The target is an HTH luxR-type domain-containing protein from Nocardioides, and the sequence used here may be just one domain of it. Its site is a mostly helical surface, with a few loop residues, where arginines lie beside leucines and polar side chains.

Target sequence: MLELTYAAACRLGALGRRERQVLRLIALGQSESSVAAHLGLSAETASSLCAEVFRALGLTPTAYLDRRLLAVLTLRQADQLVQSAKDLGNSSRSRPVGGRCDASG

Starting nanobody: EVQLQESGGGLVQAGGSLRLSCAASGRTPSIVTIGWFRQAPGKEREFVAEIFERIPYTYYADSVKGRFTISRDNAKNTVYLQMNSLKPEDTAVYYCAADLRGDSDDDYWGQGTQVTVSS

Backbone model:
């Protein structure tokens, strides 16, 4: 179970639109230089922005979980959290185990 | 500057289809992406799909993958969102938005088009 990507998904709301675009491009397999080219940024700015996005989400790549995989899993977790919240608002009174985010400002 | 006009919204039965259009006009300098967002009553605006201007890269929210397709007609400077297998939870105002190159905080938004999916 990837509790790390779950925590990152909870933090996704704190990212701006450009930062979320960076995360989506990484999830599509783009390198930092490709990110720079697509967004019209300098290589330095793109590299710094990529690093800041992953730092802000608390994601550190490993030999088995590279940035692309972490981005994909984080984005999928975020969509699942949104769907679970909608189900809770409309469903019976049962409480789910895990699947909510605590926001601390 | 950049002006975006959405169209194609309406009322449709669950399981049905709609195609939304986003026509871009005015000065369209360095658009990077055109994307679709939606907002249901009382909810925050959420990302749906986006397409890159210079390459045929697309990205979708997981909740719409396999049902929605974003595409572009360069001759008409128009982006489309083909929505198939519609569900009541797809009911929302759909907005298109353009993102520009560089570090600028310039977001350009259309006025929105209502999509209502009845059960």

Both the structures and the binding effects described here are predicted by computation, not measured in a laboratory. Residues are numbered sequentially along each chain, not by an antibody scheme. Every swap is in the nanobody, and the residues it contacts are the target's. Each variant is built from and compared with the working design, the best so far, which at first is the starting nanobody.

What happens with E50V, Y59L and G102L? In CDR2, E50 hydrogen-bonds to target Q21 and forms a salt bridge with R24, while Y59 rests against R24, L28 and L75. In CDR3, the backbone of G102 hydrogen-bonds to R18 and L39. The variant is expected to be a weaker binder, and it has no reliable pose. Valine cannot keep the salt bridge and leucine may strain the loop at 102, but the effects cannot be separated.

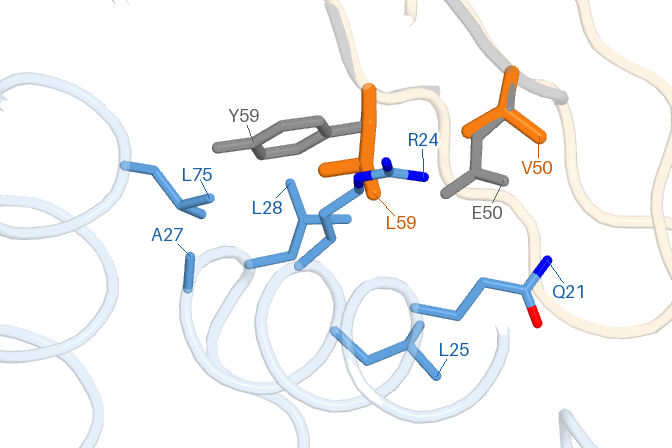
Y59L and E50V laid onto the earlier pose near target Q21, R24, L28 and L75, with old side chains gray, new ones orange and target residues blue. Dashes in these pictures mark polar contacts in a single prediction; the description keeps to bonds found in a majority of the models.

How do F52M and D99S fare? F52 in CDR2 leans on target L25, and D99 in CDR3 touches R17, hydrogen-bonds to Q21 and pairs with the charge of R18. The swaps are predicted to be tolerated, with little change, and the working design stays. M52 only grazes L39, and S99 lies against R17. The pose shifts, and new contacts, such as nanobody Y59 with target R20, may offset those lost.

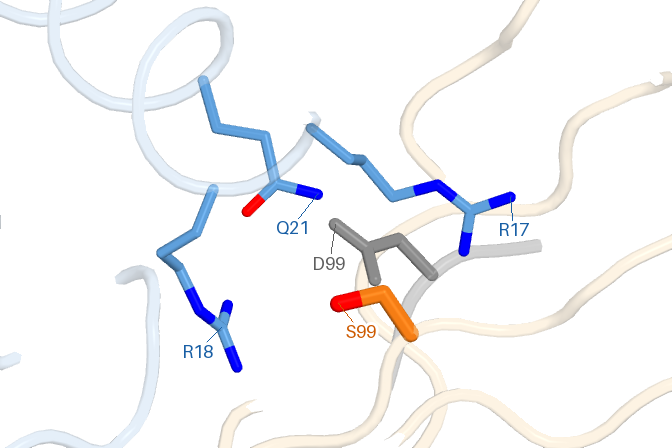
D99S beside target R17, R18 and Q21.

What about T33E with R101L? T33 in CDR1 hydrogen-bonds to target Q21, while R101 in CDR3 bonds to the backbone of A37 and touches G40. This pair comes out behind in the prediction, without a dependable pose. Glutamate may be too long for the place threonine fills beside Q21, though either swap could be responsible.

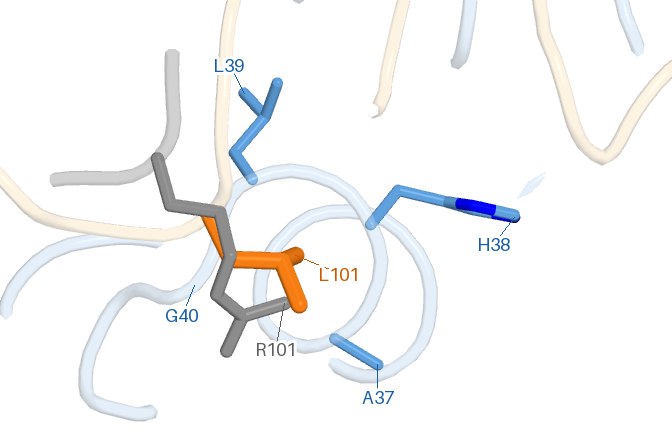
R101L near target A37, H38, L39 and G40.

What follows from Y59Q, A97E and D107Q? Y59 covers target R24, L28 and L75. In CDR3, A97 just brushes R17, and D107 forms a salt bridge with it. The modelled interaction gets weaker, and the nanobody's placement is uncertain. Losing both an aromatic surface and a charge pair is a plausible cause, and the new acid at 97 does not appear to compensate.

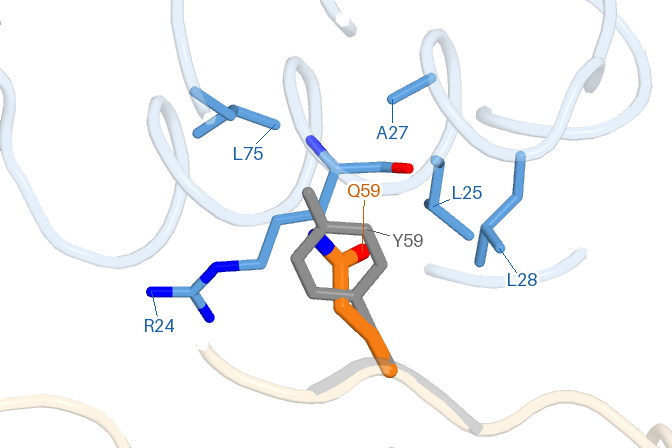
Y59Q laid onto the earlier pose near target R24, L28 and L75.

How does the nanobody respond to Y59R and D99E? Y59 lies against target R24 and nearby leucines, and D99 sits among R17, R18 and Q21. The variant is predicted to bind more weakly, and no trustworthy pose emerges. Arginine at 59 could repel target R24, and glutamate, although it keeps the charge, may be too long for position 99.

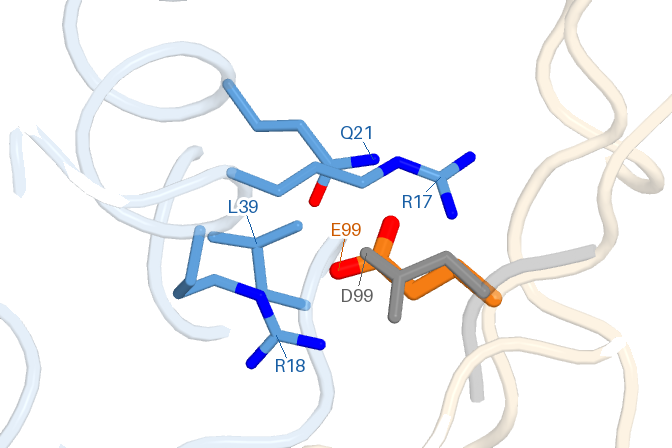
D99E laid onto the earlier pose near target R17, R18 and Q21.

What do the neighbouring swaps R101Y and G102M do? R101 reaches target A37 and G40, and G102 bonds through its backbone to R18 and L39. Together they are predicted to be damaging, leaving the pose unresolved. A backbone so close to the target may leave no room for a side chain at 102, although the tyrosine could also contribute.

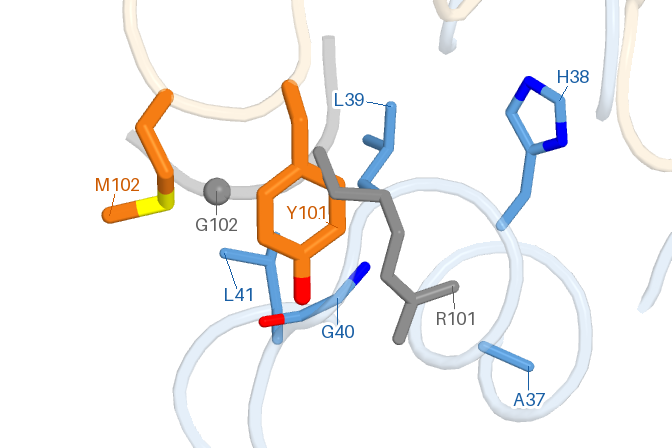
R101Y and G102M beside the target stretch from A37 to L41.

Where do Y57L, Y59G and R101W lead? Y57 in CDR2 touches and hydrogen-bonds to target Q30, Y59 covers R24, L28 and L75, and R101 bonds to the A37 backbone. A weaker binder is expected, with no settled pose. Glycine removes the entire side chain at 59, a likely cost, so little can be concluded about the other swaps.

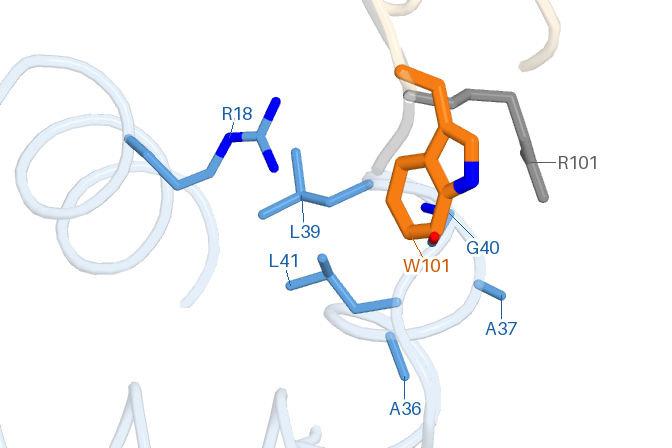
R101W laid onto the earlier pose near target R18, A37, L39 and G40.

What is the effect of F52Y alone? The F52 ring rests on target L25. The modelled interaction gets weaker, and the pose can no longer be trusted. Tyrosine adds only a hydroxyl, which may crowd the site or be buried without a partner. The earlier tolerance of methionine also fits a preference for a nonpolar side chain here.

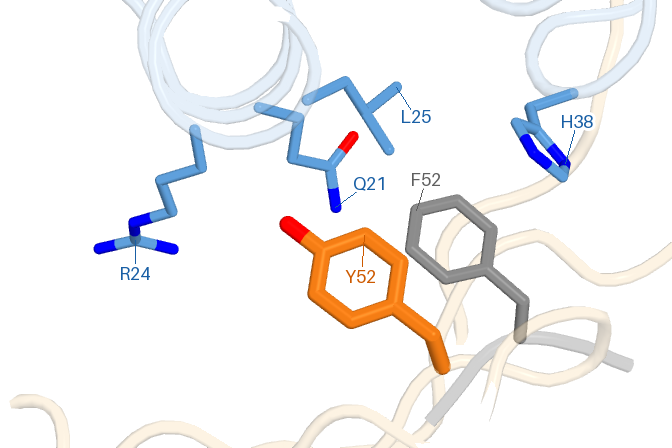
F52Y among target Q21, R24, L25 and H38.

How do V32M and D99S perform together? V32 in CDR1 touches target L39, and D99 contacts R17, R18 and Q21. The variant comes out ahead in the prediction and becomes the working design. M32 reaches H38 as well as L39, and S99 hydrogen-bonds to R17 and Q21 in place of the old salt bridge. Longer reach at 32 and a compact polar group at 99 may both help, but neither is tested alone.

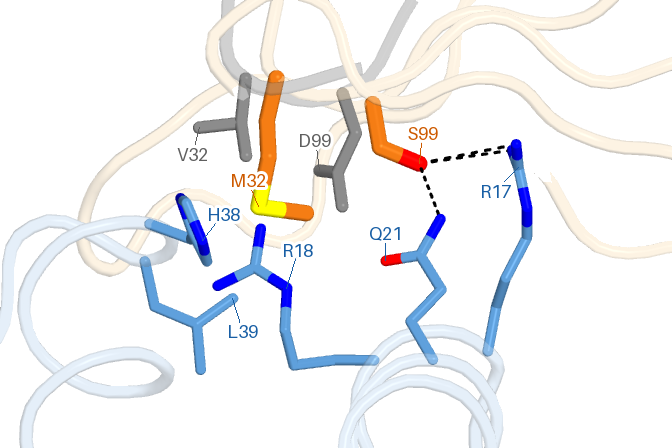
D99S and V32M with target R17, R18, Q21, H38 and L39.

What comes of Y59E, R101T and G102V? Y59 still covers target R24, L28 and L75, R101 now bonds to the backbone of A37 and H38, and G102 bonds to R18 and L39. The combination is predicted to be very damaging and yields no credible pose. Glutamate probably suits the leucines poorly, and branched valine may not allow the backbone shape that glycine takes.

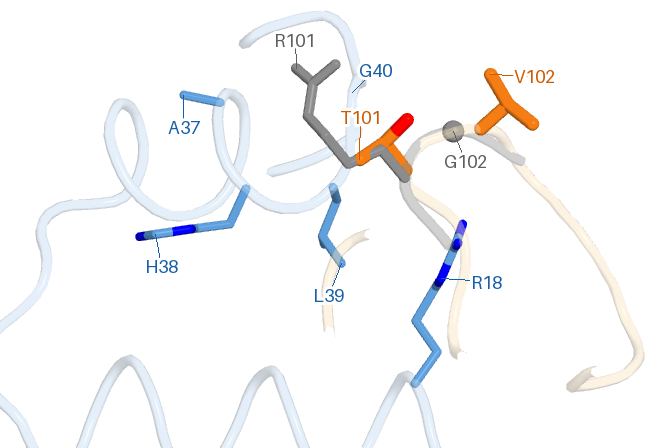
G102V and R101T near target R18, A37, H38, L39 and G40.

What does R101W do by itself? The arginine hydrogen-bonds to the target backbone at A37 and H38. The swap is predicted to be tolerated, with no clear gain or loss, and is not kept. W101 lies against L39 and G40, while nanobody M32 loses touch with target H38. The new packing seems roughly to repay what is given up.

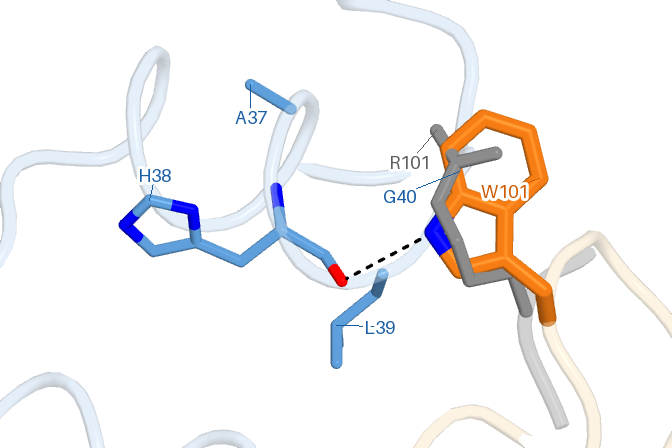
R101W alongside target A37, H38, L39 and G40.

How do the CDR3 swaps A97Y, S99Q and S104D turn out? A97 grazes target R17, S99 hydrogen-bonds to R17 and Q21, and S104 makes a backbone hydrogen bond with R18. The variant is predicted to bind far more weakly, and its pose is unreliable. Larger side chains at 97 and 99 may crowd R17, but no single swap can be blamed.

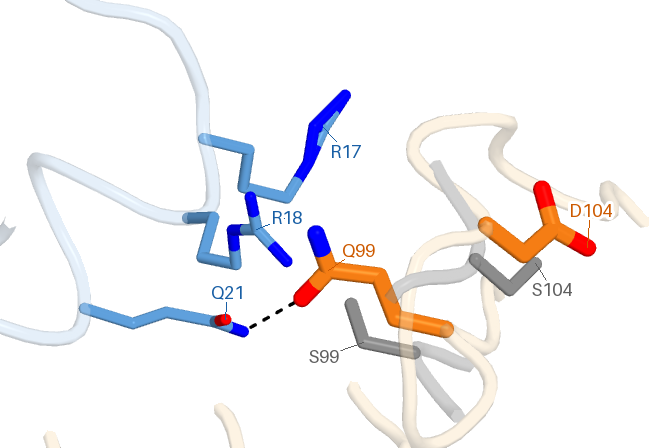
S99Q and S104D near target R17, R18 and Q21.

What happens with Y57S alone? Y57 lies against target Q30 and hydrogen-bonds to it. This variant is expected to be a much stronger binder, and it becomes the working design. S57 hydrogen-bonds to H38 instead. Nanobody F52 gains contact with target H38 and L39, and I55 with A37, although R101 loses its bond to A37. The small polar side chain probably lets CDR2 settle more closely around H38.

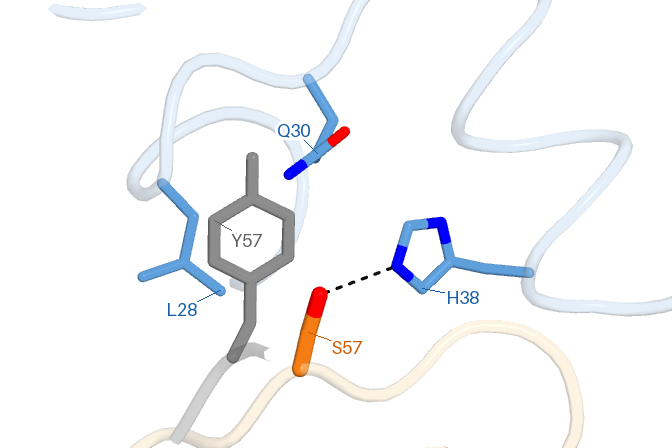
Y57S with target L28, Q30 and H38.

What do M32V, R101W and S104D bring? M32 touches target L39, while R101 now only skims L39 and G40, and S104 skims R18. The modelled interaction gets stronger, and all three swaps enter the working design. W101 nestles among R18, V22, L39, L41 and L49 and hydrogen-bonds to Q21, whereas V32 and D104 make only faint contact. A large ring in this mostly hydrophobic pocket is the likeliest reason. Since R101W alone was neutral earlier, its fit may depend on S57 or the accompanying swaps.

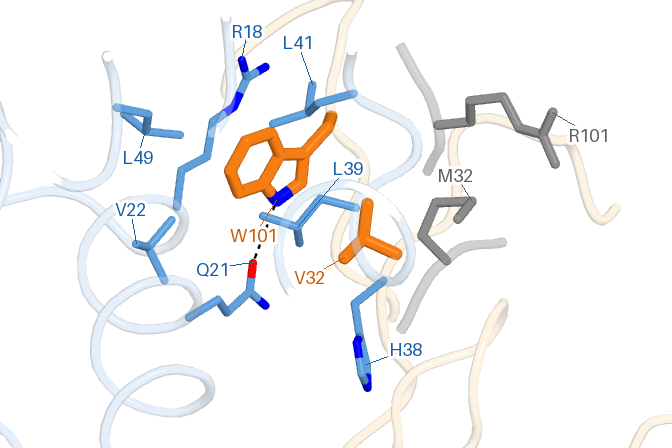
R101W and M32V, with the old binder laid onto the new pose, near target Q21, V22, L39, L41 and L49.

How do Y59M and D104N compare with the working design? Y59 rests on target R24, L28 and L75, and D104 makes glancing contact with R18. They come out far behind in the prediction, with no dependable pose. Flexible methionine may be a poor substitute for a flat ring, though losing a negative charge near R18 could matter too.

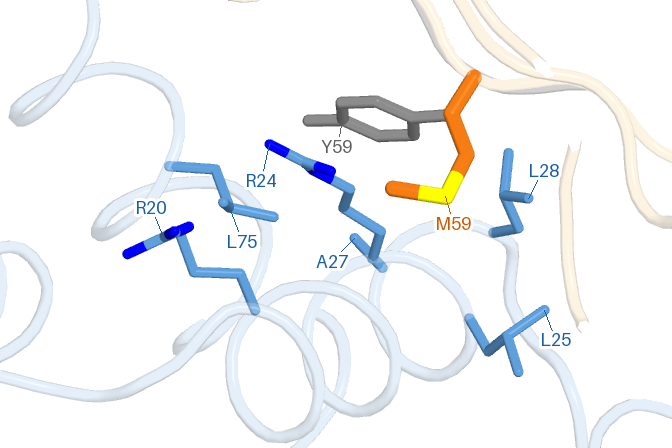
Y59M laid onto the earlier pose near target R24, L28 and L75.

What results from S57N, T58V and D107Q? S57 touches and hydrogen-bonds to target H38, neighbouring T58 brushes L28, and D107 forms a salt bridge with R17. A much weaker binder is expected, and its placement is uncertain. Asparagine may be too bulky beside H38, and neutral glutamine cannot keep the charge pair with R17.

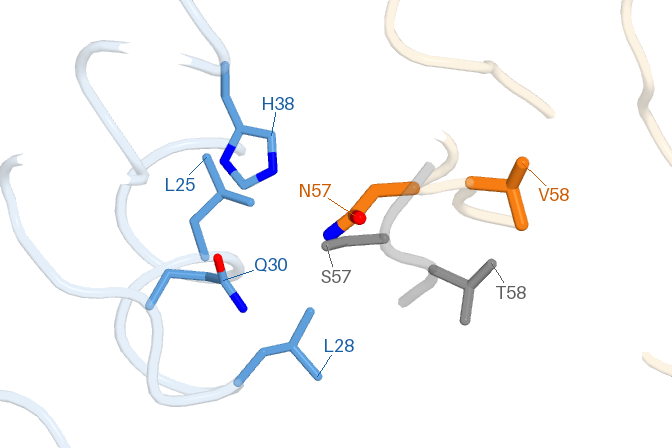
S57N and T58V near target L25, L28, Q30 and H38.

What about P29E, W101A and D104S? P29 in CDR1 has no lasting contact, W101 fills the target pocket around V22, L39, L41 and L49, and D104 grazes R18. The modelled interaction gets much weaker. A101 only skims L39 and G40, E29 stays clear of the target, and S104 still grazes R18. Nanobody S57 also loses its packing against target H38. The emptied pocket is the likeliest cause, although that swap is not isolated.

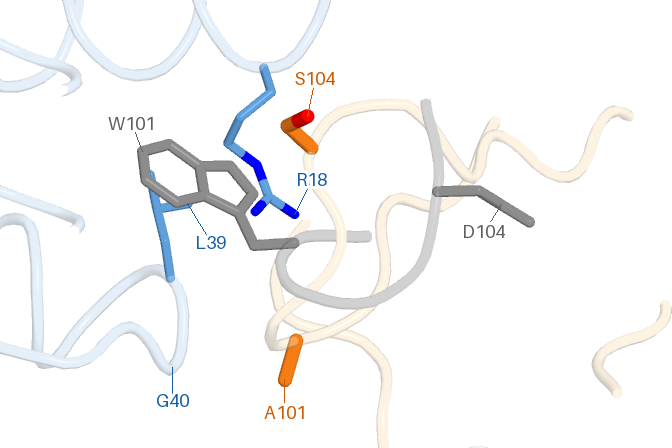
W101A and D104S, with the old binder laid onto the new pose, near target R18, L39 and G40.

How do R54K and Y59R fare? R54 in CDR2 lies against target H38 and G40, and Y59 against R24, L28 and L75. The pair is predicted to be highly damaging, and no reliable pose is found. Lysine keeps the charge at 54, so suspicion falls more on trading the ring at 59 for a positive charge beside target R24.

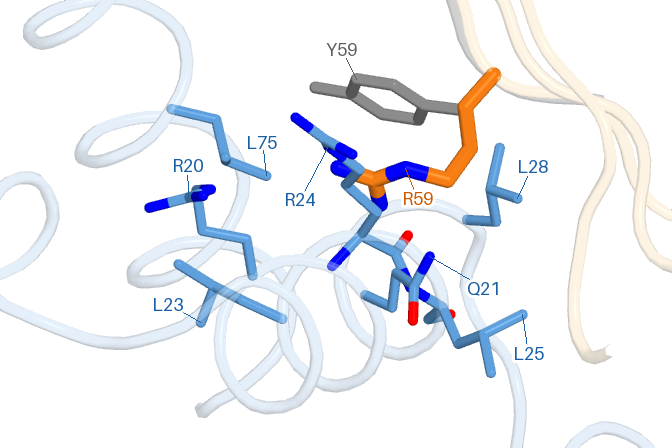
Y59R laid onto the earlier pose near target R20, R24, L28 and L75.

The best design overall is the one reached with M32V, R101W and S104D. It differs from the start by Y57S, D99S, R101W and S104D, with position 32 back at valine. It is predicted to bind far more tightly than the starting nanobody, and its interface is modelled with confidence.

Final nanobody: EVQLQESGGGLVQAGGSLRLSCAASGRTPSIVTIGWFRQAPGKEREFVAEIFERIPSTYYADSVKGRFTISRDNAKNTVYLQMNSLKPEDTAVYYCAASLWGDDDDDYWGQGTQVTVSS

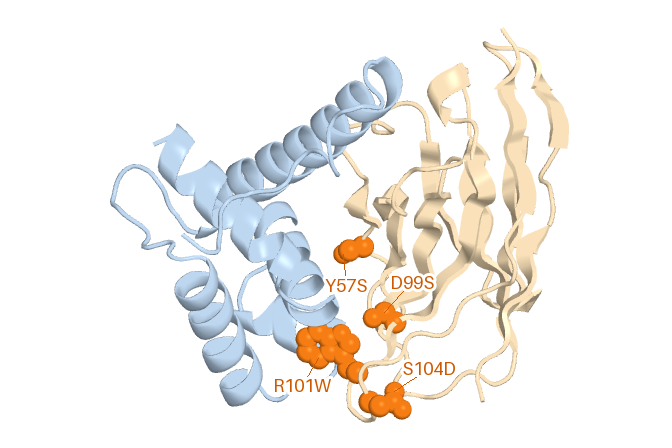
The whole final complex, with the target pale blue, the nanobody pale orange and the side chains that differ from the start as orange spheres.

For this target, the predictions favor a small polar residue at nanobody position 57, hydrogen-bonding to target H38, and a nonpolar side chain at 52 against L25 and H38. In that setting they favor tryptophan at 101, filling the pocket of target V22, L39, L41 and L49. Tyrosine at 59 appears to suit target R24, L28 and L75: every variant replacing it comes out behind, though always with other swaps present. Nanobody T33, E50 and S99 supply hydrogen bonds to target Q21, while the acids E50 and D107 pair with target R24 and R17.

The predictions argue most directly against tyrosine at nanobody positions 52 and 57. Less directly, they discourage longer side chains at 97 and 99, replacing the glycine at 102, shrinking W101, and neutralizing the acids that face the target's arginines.